Student: The target is a DUF4440 domain-containing protein from Bacteroidota.

Target sequence: MDNKLTENSILEQENKLHSAIKNGNITALDQLLHDDLLFILPSGETITKEMDLNTYRNGALKVDELLPDIEKLNIIDDMAVITLSIKLSGKFNDVPFEASYRYIRVWKKFGDGIKVIGGSGIAIR

Starting nanobody: EVQLLESGGGEVQPGGSLRLSCAASGFTFSDYNMSWYRQAPGKQREWVSTITFSGRTHYAESVKGRFTISRDNAKNTLYLQMSSLRAEDTAVYYCARLGVAAGAASAWLRPDVWGQGTLVTVKP

A model of the two together, with the target as the first chain:
């Protein structure tokens, strides 16, 4: 068992993810997201990594502000489960919006990095 | 049942004013970003203005300074005050609720409820 996953290593990965989102950094997002990740929306729709990345590739999503608030983080062997809220503002296809989300996200350590393998996000006030 | 019902459209002379209203029901209105869109004959529906759930306002360049979006959360009503109207403002105006969904690293903005529209005609 590798005990190298720590709270700090996951918080660092969250920071990298948030920075990549804010900067629209597709290369960083590609490295942070596992190819087989699954993410479920409140609608019941399942979102894949490619669907997620396409919002950046086609220029649809532009993020102006992103303010995370970490809630709980559990390290479970080579995985971590984290809950957090995010306040976000930006534009989607040039239409401005604000959003507040509460996320659950699962990270897993692999030989080539620590990557998101799944989760869900719901809108909050 | 979630509904948006526009009213206030009509005919107006160039330079005139109209106030559009959009009555919302079936959801917690104050939780949502709300928008106006419009569709002129033979054109695609275009974004006009958004008011966020925190009250920030945004406008398409073509209407900036002439239109004012507002909301009354106690009455579940969205408004668009239009002034200095021009012939190119002639369109069916739609109220929209903006749904926001979050993926692993992205978000989607999808108008997920539309009104039936109200016609604004600015006479030539």
């Amino acid at each position: 068992m590798d005990n190298k996953l720590t709270e700090n290593s996951i918080l660092e990965q969250e920071n990298k993810l948030h920075s990549a989102i804010k900067n629209g950094n597709i290369t960083a997002l590609d490295q942070l997201l596992h190819d087989d990740l699954l993410f479920i929306l409140p609608s019941g729709e399942t979102i894949t990594k490619e669907m997620d990345l396409n919002t950046y590739r086609n220029g649809a999503l532009k993020v102006d502000e992103l303010l995370p608030d970490i809630e709980k983080l559990n390290i479970i062997d080579d995985m971590a489960v984290i809950t957090l809220s995010i306040k976000l503002s930006g534009k989607f296809n040039d239409v401005p919006f604000e959003a507040s989300y509460r996320y659950i996200r699962v990270w897993k350590k692999f030989g080539d990095g620590i990557k998101v393998i799944g989760g869900s996000g719901i809108a909050i006030r | 049942e979630v509904q948006l019902l526009e009213s206030g459209g009509g005919e107006v002379q160039p330079g005139g004013s109209l106030r559009l209203s959009c009555a919302a029901s079936g959801f917690t209105f104050s939780d949502y970003n709300m928008s106006w869109y419009r569709q002129a004959p033979g054109k695609q529906r275009e974004w006009v203005s958004t008011i966020t759930f925190s009250g920030r306002t945004h406008y398409a360049e073509s209407v900036k300074g002439r239109f004012t979006i507002s909301r009354d959360n106690a009455k579940n009503t969205l408004y668009l005050q239009m002034s200095s109207l021009r012939a190119e403002d002639t369109a069916v105006y739609y109220c929209a609720r903006l749904g926001v969904a979050a993926g692993a690293a992205s978000a989607w903005l999808r108008p997920d409820v539309w009104g039936q529209g109200t016609l604004v005609t600015v006479k030539p």

Tutor: All structures and effects on binding here are computed predictions, not measurements.

Student: Numbering each chain sequentially, what does A102L do in the nanobody's CDR3?

Tutor: The alanine rests against target Y101 and Y103. Leucine is predicted to strengthen binding, and this variant becomes the incumbent, the design to build on. It keeps both contacts, reaches target A99 and adds a backbone hydrogen bond to target Y101, although binder A101 loses its own. The larger hydrophobic side chain probably fills the space beside the tyrosines better.

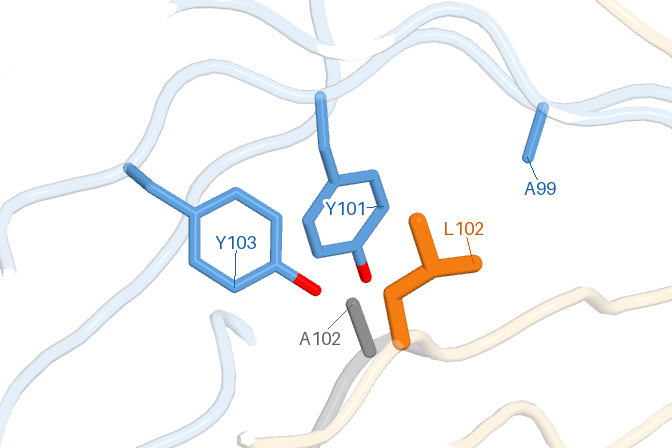
A102L beside target A99, Y101 and Y103, with the old side chain gray, the new one orange and target residues blue. Dashes in these pictures mark polar contacts in a single prediction; only those that persist from model to model count as bonds in the text.

Student: What about N33G+S106H?

Tutor: In CDR1, N33 hydrogen-bonds to the backbone of target E98. In CDR3, S106 hydrogen-bonds to target D52 and touches target T55. The variant scores far below the incumbent and cannot be placed reliably on the target. A lost bond or crowding by histidine could be responsible.

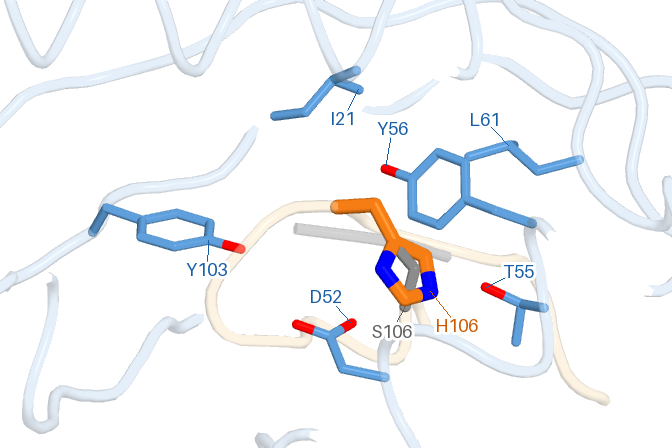
S106H among target I21, D52, T55 and Y56.

Student: And A101M, in CDR3?

Tutor: The alanine lies against target L41. Methionine is expected to reduce affinity. It meets the same leucine, and binder R110 gains a salt bridge to target E45, so the contacts don't explain the decline.

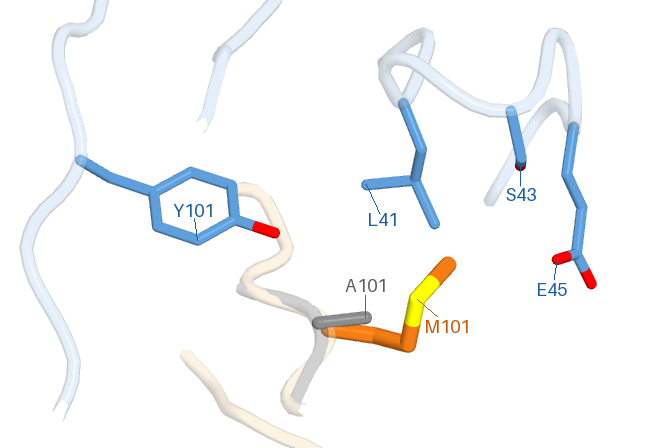
A101M near target L41, S43 and E45.

Student: How does the CDR3 pair A105S+W108R fare?

Tutor: A105 touches target I21 and L33, its backbone bonding to target D52 and Y56. W108 spans target I47, M51, D52, T55 and F92. Together the substitutions are predicted to weaken binding greatly. Serine adds a hydrogen bond to target D52 and arginine a salt bridge to target E45, but the arginine misses target I47, M51 and D52. The polar gains probably cannot replace the broad ring, though either substitution may contribute.

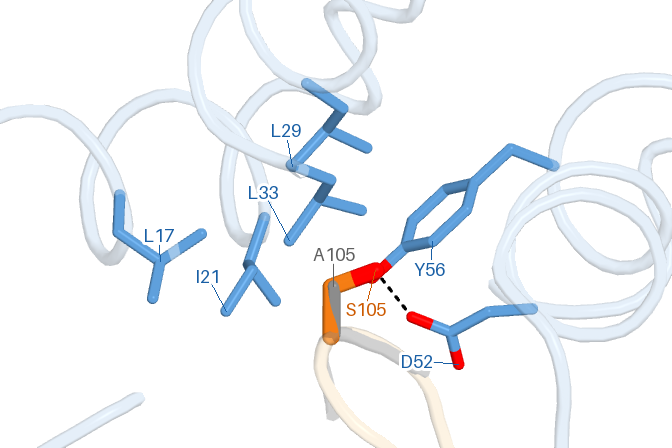
A105S surrounded by target I21, L29, L33, D52 and Y56.

Student: What does S106N do alone?

Tutor: The serine sits against target D52 and T55, hydrogen-bonding to the aspartate. Asparagine scores far below it. It bonds to target T55 and the backbone of target D52, but other contacts go, including binder S54's backbone bond to target E98. Even this modest enlargement may shift the nanobody.

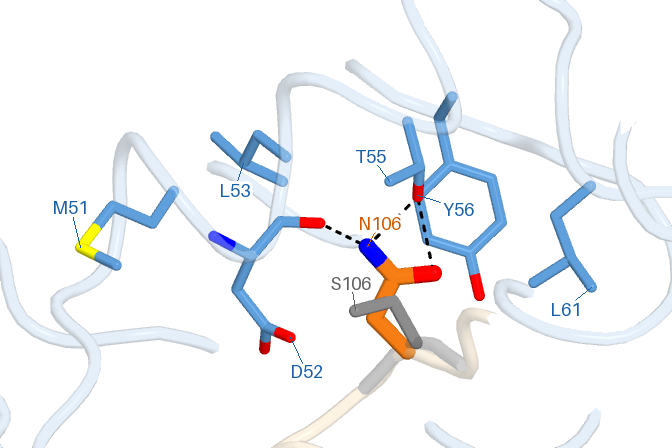
S106N next to target D52, T55 and Y56.

Student: And S106D?

Tutor: This replaces the same hydroxyl that bonds to target D52, and a large loss of affinity is expected. Aspartate touches target D52 and Y56 without that bond. Two neighboring negative charges probably repel, adding to any cost of size.

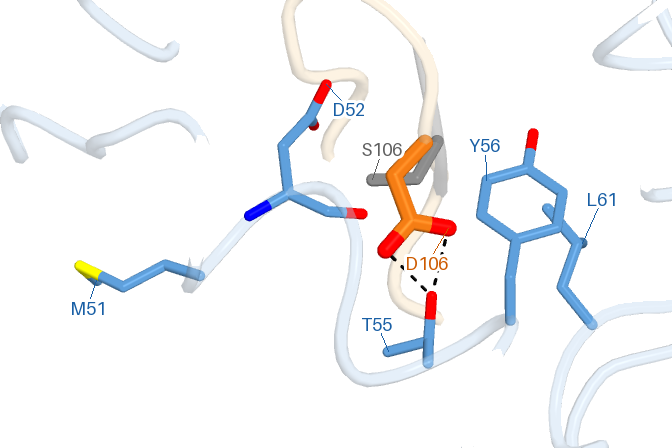
S106D alongside target D52, T55 and Y56.

Student: What happens with H58F+A101Y?

Tutor: H58, in CDR2, leans on target P96, and A101 on target L41. The variant scores above the incumbent and replaces it. Phenylalanine keeps the proline contact, while the new tyrosine only grazes target L41 and Y101. A less polar ring may suit the proline, but the contacts show no clear gain, and neither substitution can be credited alone.

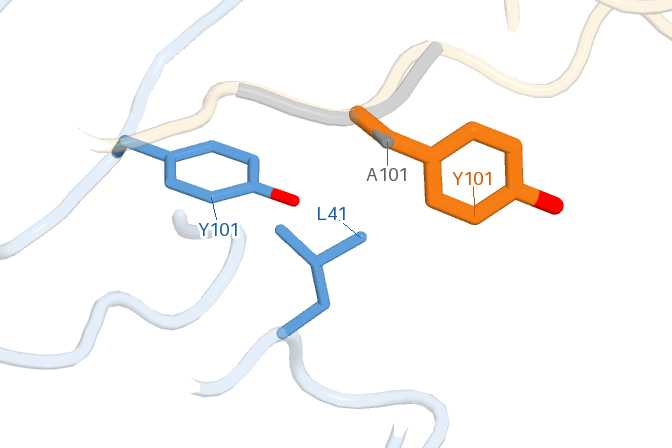
Binder A101Y with the target's L41 and Y101.

Student: What about T50Y+V100T?

Tutor: T50, in CDR2, just brushes target V95 and P96, while V100, in CDR3, meets target F97. Binding is predicted to weaken sharply. Tyrosine contacts target P96 and F97, and threonine adds hydrogen bonds to target Y101. However, binder T52 loses its bond to target E98, and binder F53 and L102 lose target A99. The new contacts may come at the expense of the fit along this strand.

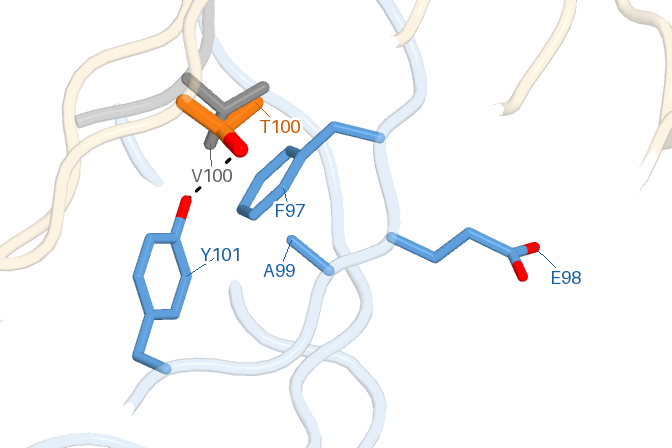
V100T beside target F97, A99 and Y101.

Student: How does F53Y+L102S compare?

Tutor: F53, in CDR2, covers target E98 and A99, and L102 touches target A99, Y101 and Y103. This pair scores below the incumbent. Tyrosine hydrogen-bonds to the backbone of target S100 and serine to target Y103, but binder positions 102 and 103 lose their backbone bonds to the target tyrosines. Those losses and the missing leucine bulk plausibly outweigh the gains.

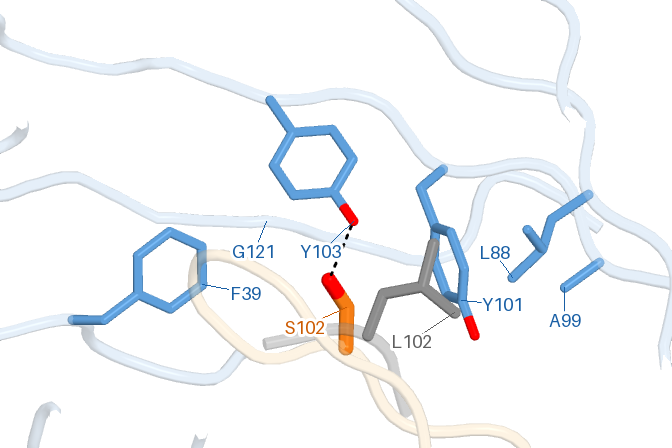
L102S near target A99, Y101 and Y103.

Student: And A107F, in CDR3?

Tutor: The alanine contacts target L61 and F97. Phenylalanine is expected to reduce affinity. It also reaches target L88 and Y103, yet binder G103 loses its backbone bond to target Y103, and binder D31 its salt bridge to target R125. Accommodating the ring may displace the nanobody.

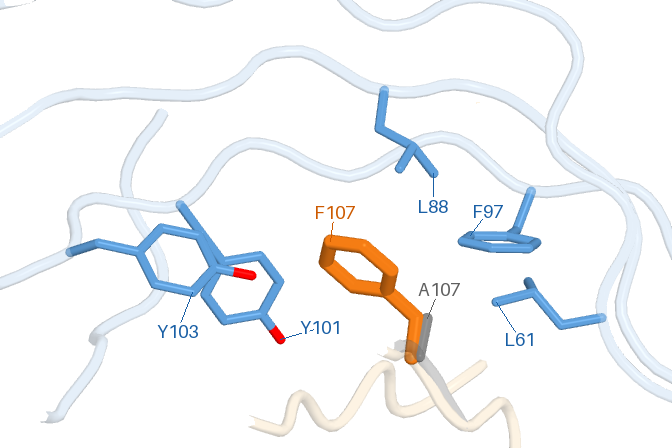
A107F among target L61, L88, F97 and Y103.

Student: What does W108K do?

Tutor: It removes the ring lying across target I47, M51, D52, T55 and F92, and is predicted to weaken binding. Of those partners, lysine retains only F92. With no other substitution involved, this suggests that tryptophan's broad coverage matters.

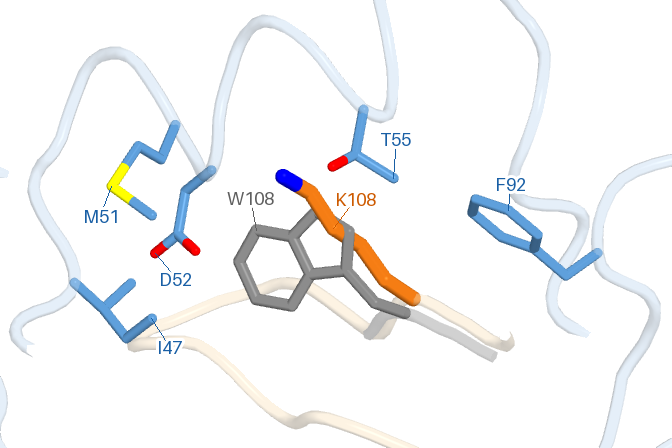
W108K facing target I47, M51, D52, T55 and F92.

Student: How about T52N+G103A?

Tutor: T52, in CDR2, hydrogen-bonds to target E98, and the backbone of G103, in CDR3, bonds to target Y103. The variant scores far below the incumbent. Both bonds survive and alanine reaches target I47, but binder F53 and L102 lose target A99, and binder W108 loses target D52. The loop may need glycine's flexibility, though the asparagine could also be costly.

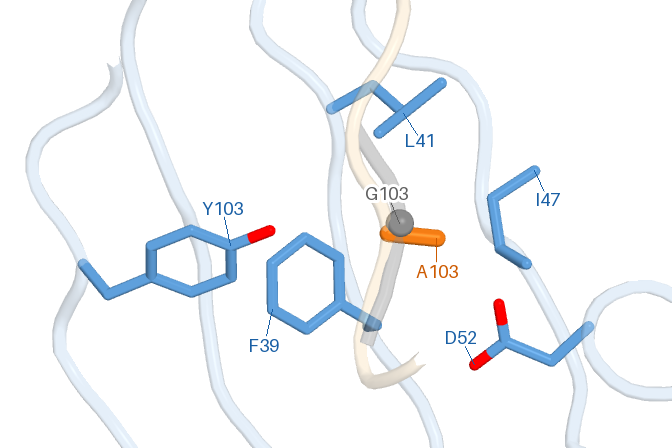
G103A close to target I47, D52 and Y103.

Student: And F53L+G103N?

Tutor: F53 lies over target E98 and A99, and G103 has that backbone bond to target Y103. Reduced affinity is expected. Leucine hardly reaches the ring's former partners. Asparagine keeps the bond and meets target I47 and D52, while binder W108 again loses target D52. Lost aromatic contact, crowding in CDR3 or both could account for it.

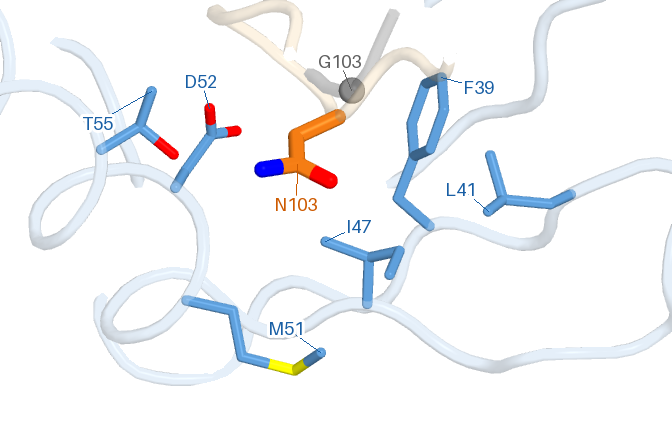
G103N with target F39, L41, I47 and D52.

Student: What happens with S106L?

Tutor: In the incumbent, serine nestles among target D52, T55 and Y56, hydrogen-bonding to the aspartate. Leucine is predicted to weaken binding severely. No dependable arrangement of the complex emerges, so its contacts are unknown. It is probably too bulky here, and its side chain cannot hydrogen-bond.

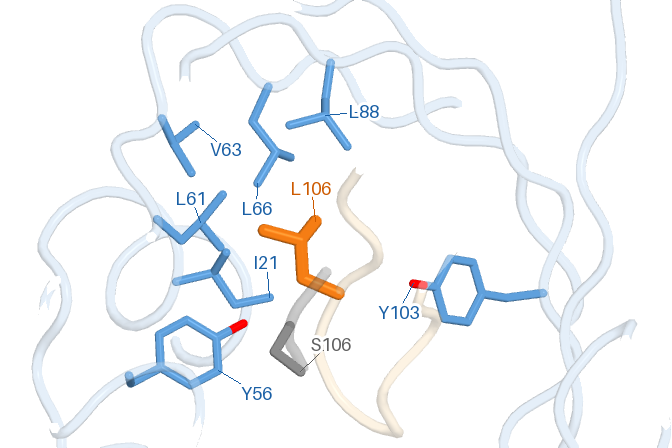
S106L near target I21, Y56, L61 and Y103.

Student: What about D31E+A104T?

Tutor: D31, in CDR1, forms a salt bridge with target R125. A104, in CDR3, touches target F39 and makes backbone bonds to target D52 and R105. The pair is expected to enhance affinity and becomes the incumbent. Glutamate touches target R125 without the salt bridge, while threonine trades alanine's interactions for contact with target L37 and V116. The side chain of binder S106 now bonds to target T55 instead of D52. Better hydrophobic filling by threonine is plausible, but its share is not isolated.

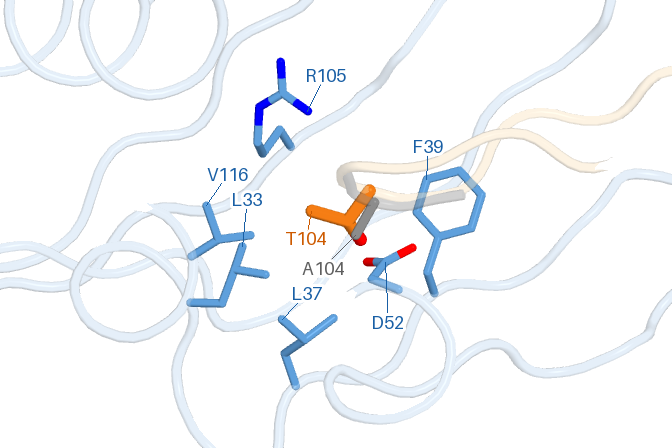
A104T among target L37, F39, D52, R105 and V116.

Student: How does S54N+S106R fare?

Tutor: S54, in CDR2, holds target E98 through backbone and side-chain hydrogen bonds, while S106 bonds to target T55 and, through its backbone, target D52. This variant scores far below the incumbent, with a placement too uncertain to read contacts from. Arginine probably overfills the site, in line with the other replacements of S106, though S54N may contribute.

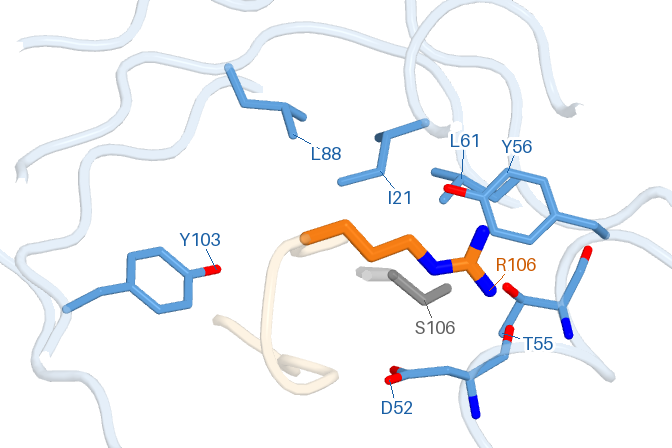
S106R, laid onto the earlier design's pose, near target D52, T55, Y56 and L61.

Student: And A105S+W108L?

Tutor: A105 now touches target I21 and D52, and W108 still covers target I47, M51, D52, T55 and F92. A steep reduction in affinity is expected. Serine again adds a bond to target D52, but leucine keeps only target T55 and F92. Hydrophobicity without the ring's breadth may be insufficient, and a hydroxyl beside target I21 may carry its own cost.

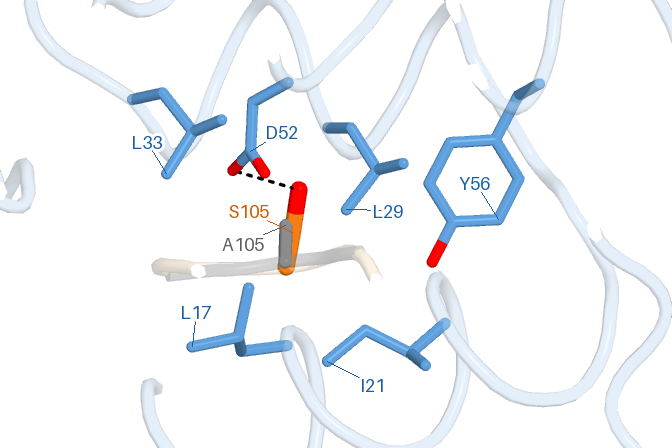
A105S beside target I21, D52 and Y56.

Student: What does T104A+W108R do?

Tutor: T104 contacts target L37 and V116, and W108 covers the same patch around target I47 and F92. The variant is predicted to weaken binding greatly. Alanine recovers its earlier interactions but gives up threonine's, and arginine touches only target T55 and F92. Lost hydrophobic contact at either position, or both, is the likely cause.

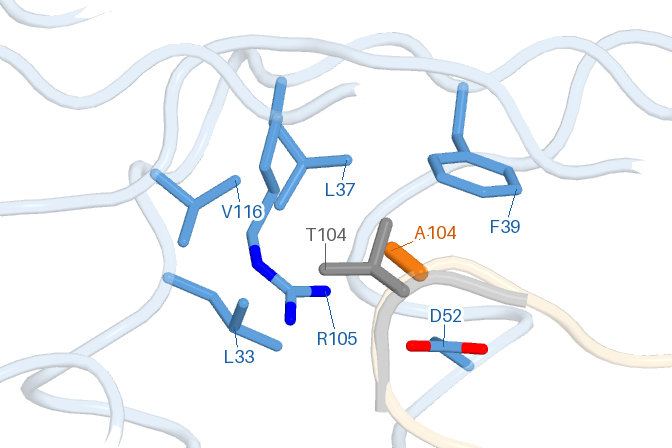
T104A with target L37, F39, D52, R105 and V116.

Student: Which design comes out best overall?

Tutor: The incumbent carrying D31E+H58F+A101Y+A102L+A104T. It scores far above the starting nanobody, and its interface is predicted with confidence.

Final sequence: EVQLLESGGGEVQPGGSLRLSCAASGFTFSEYNMSWYRQAPGKQREWVSTITFSGRTFYAESVKGRFTISRDNAKNTLYLQMSSLRAEDTAVYYCARLGVYLGTASAWLRPDVWGQGTLVTVKP

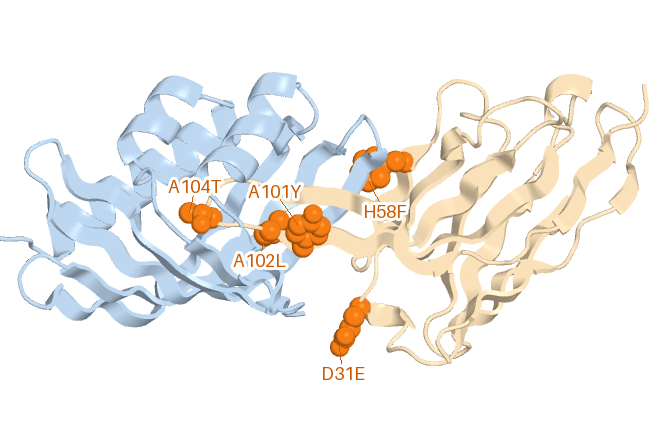
The final complex, with the target pale blue, the binder pale orange and side chains that differ from the start as orange spheres.

Student: So what does this target want from a binder?

Tutor: The predictions favor a CDR3 that combines hydrophobic side chains with a few small residues. On the binder, that means leucine at 102 against the target's tyrosines, tryptophan at 108 across target I47, M51 and F92, and serine at 106 beside target D52 and T55. Alanine is preferred to phenylalanine at 107. Glycine at 103, threonine at 104 and alanine at 105 are favored too, as are binder E31, F58 and Y101, though only on the evidence of paired substitutions.

Along the target strand from V95 to A99, the modelled interface uses binder N33, T52, S54 and R56 as polar partners for target E98, with binder W47, F53, F58, V100 and L109 supplying hydrophobic contact.

The predictions disfavor anything larger or charged at binder position 106, giving up the ring at 108, and gaining contacts at the expense of the existing fit. Several variants add a hydrogen bond or salt bridge and still score below the incumbent.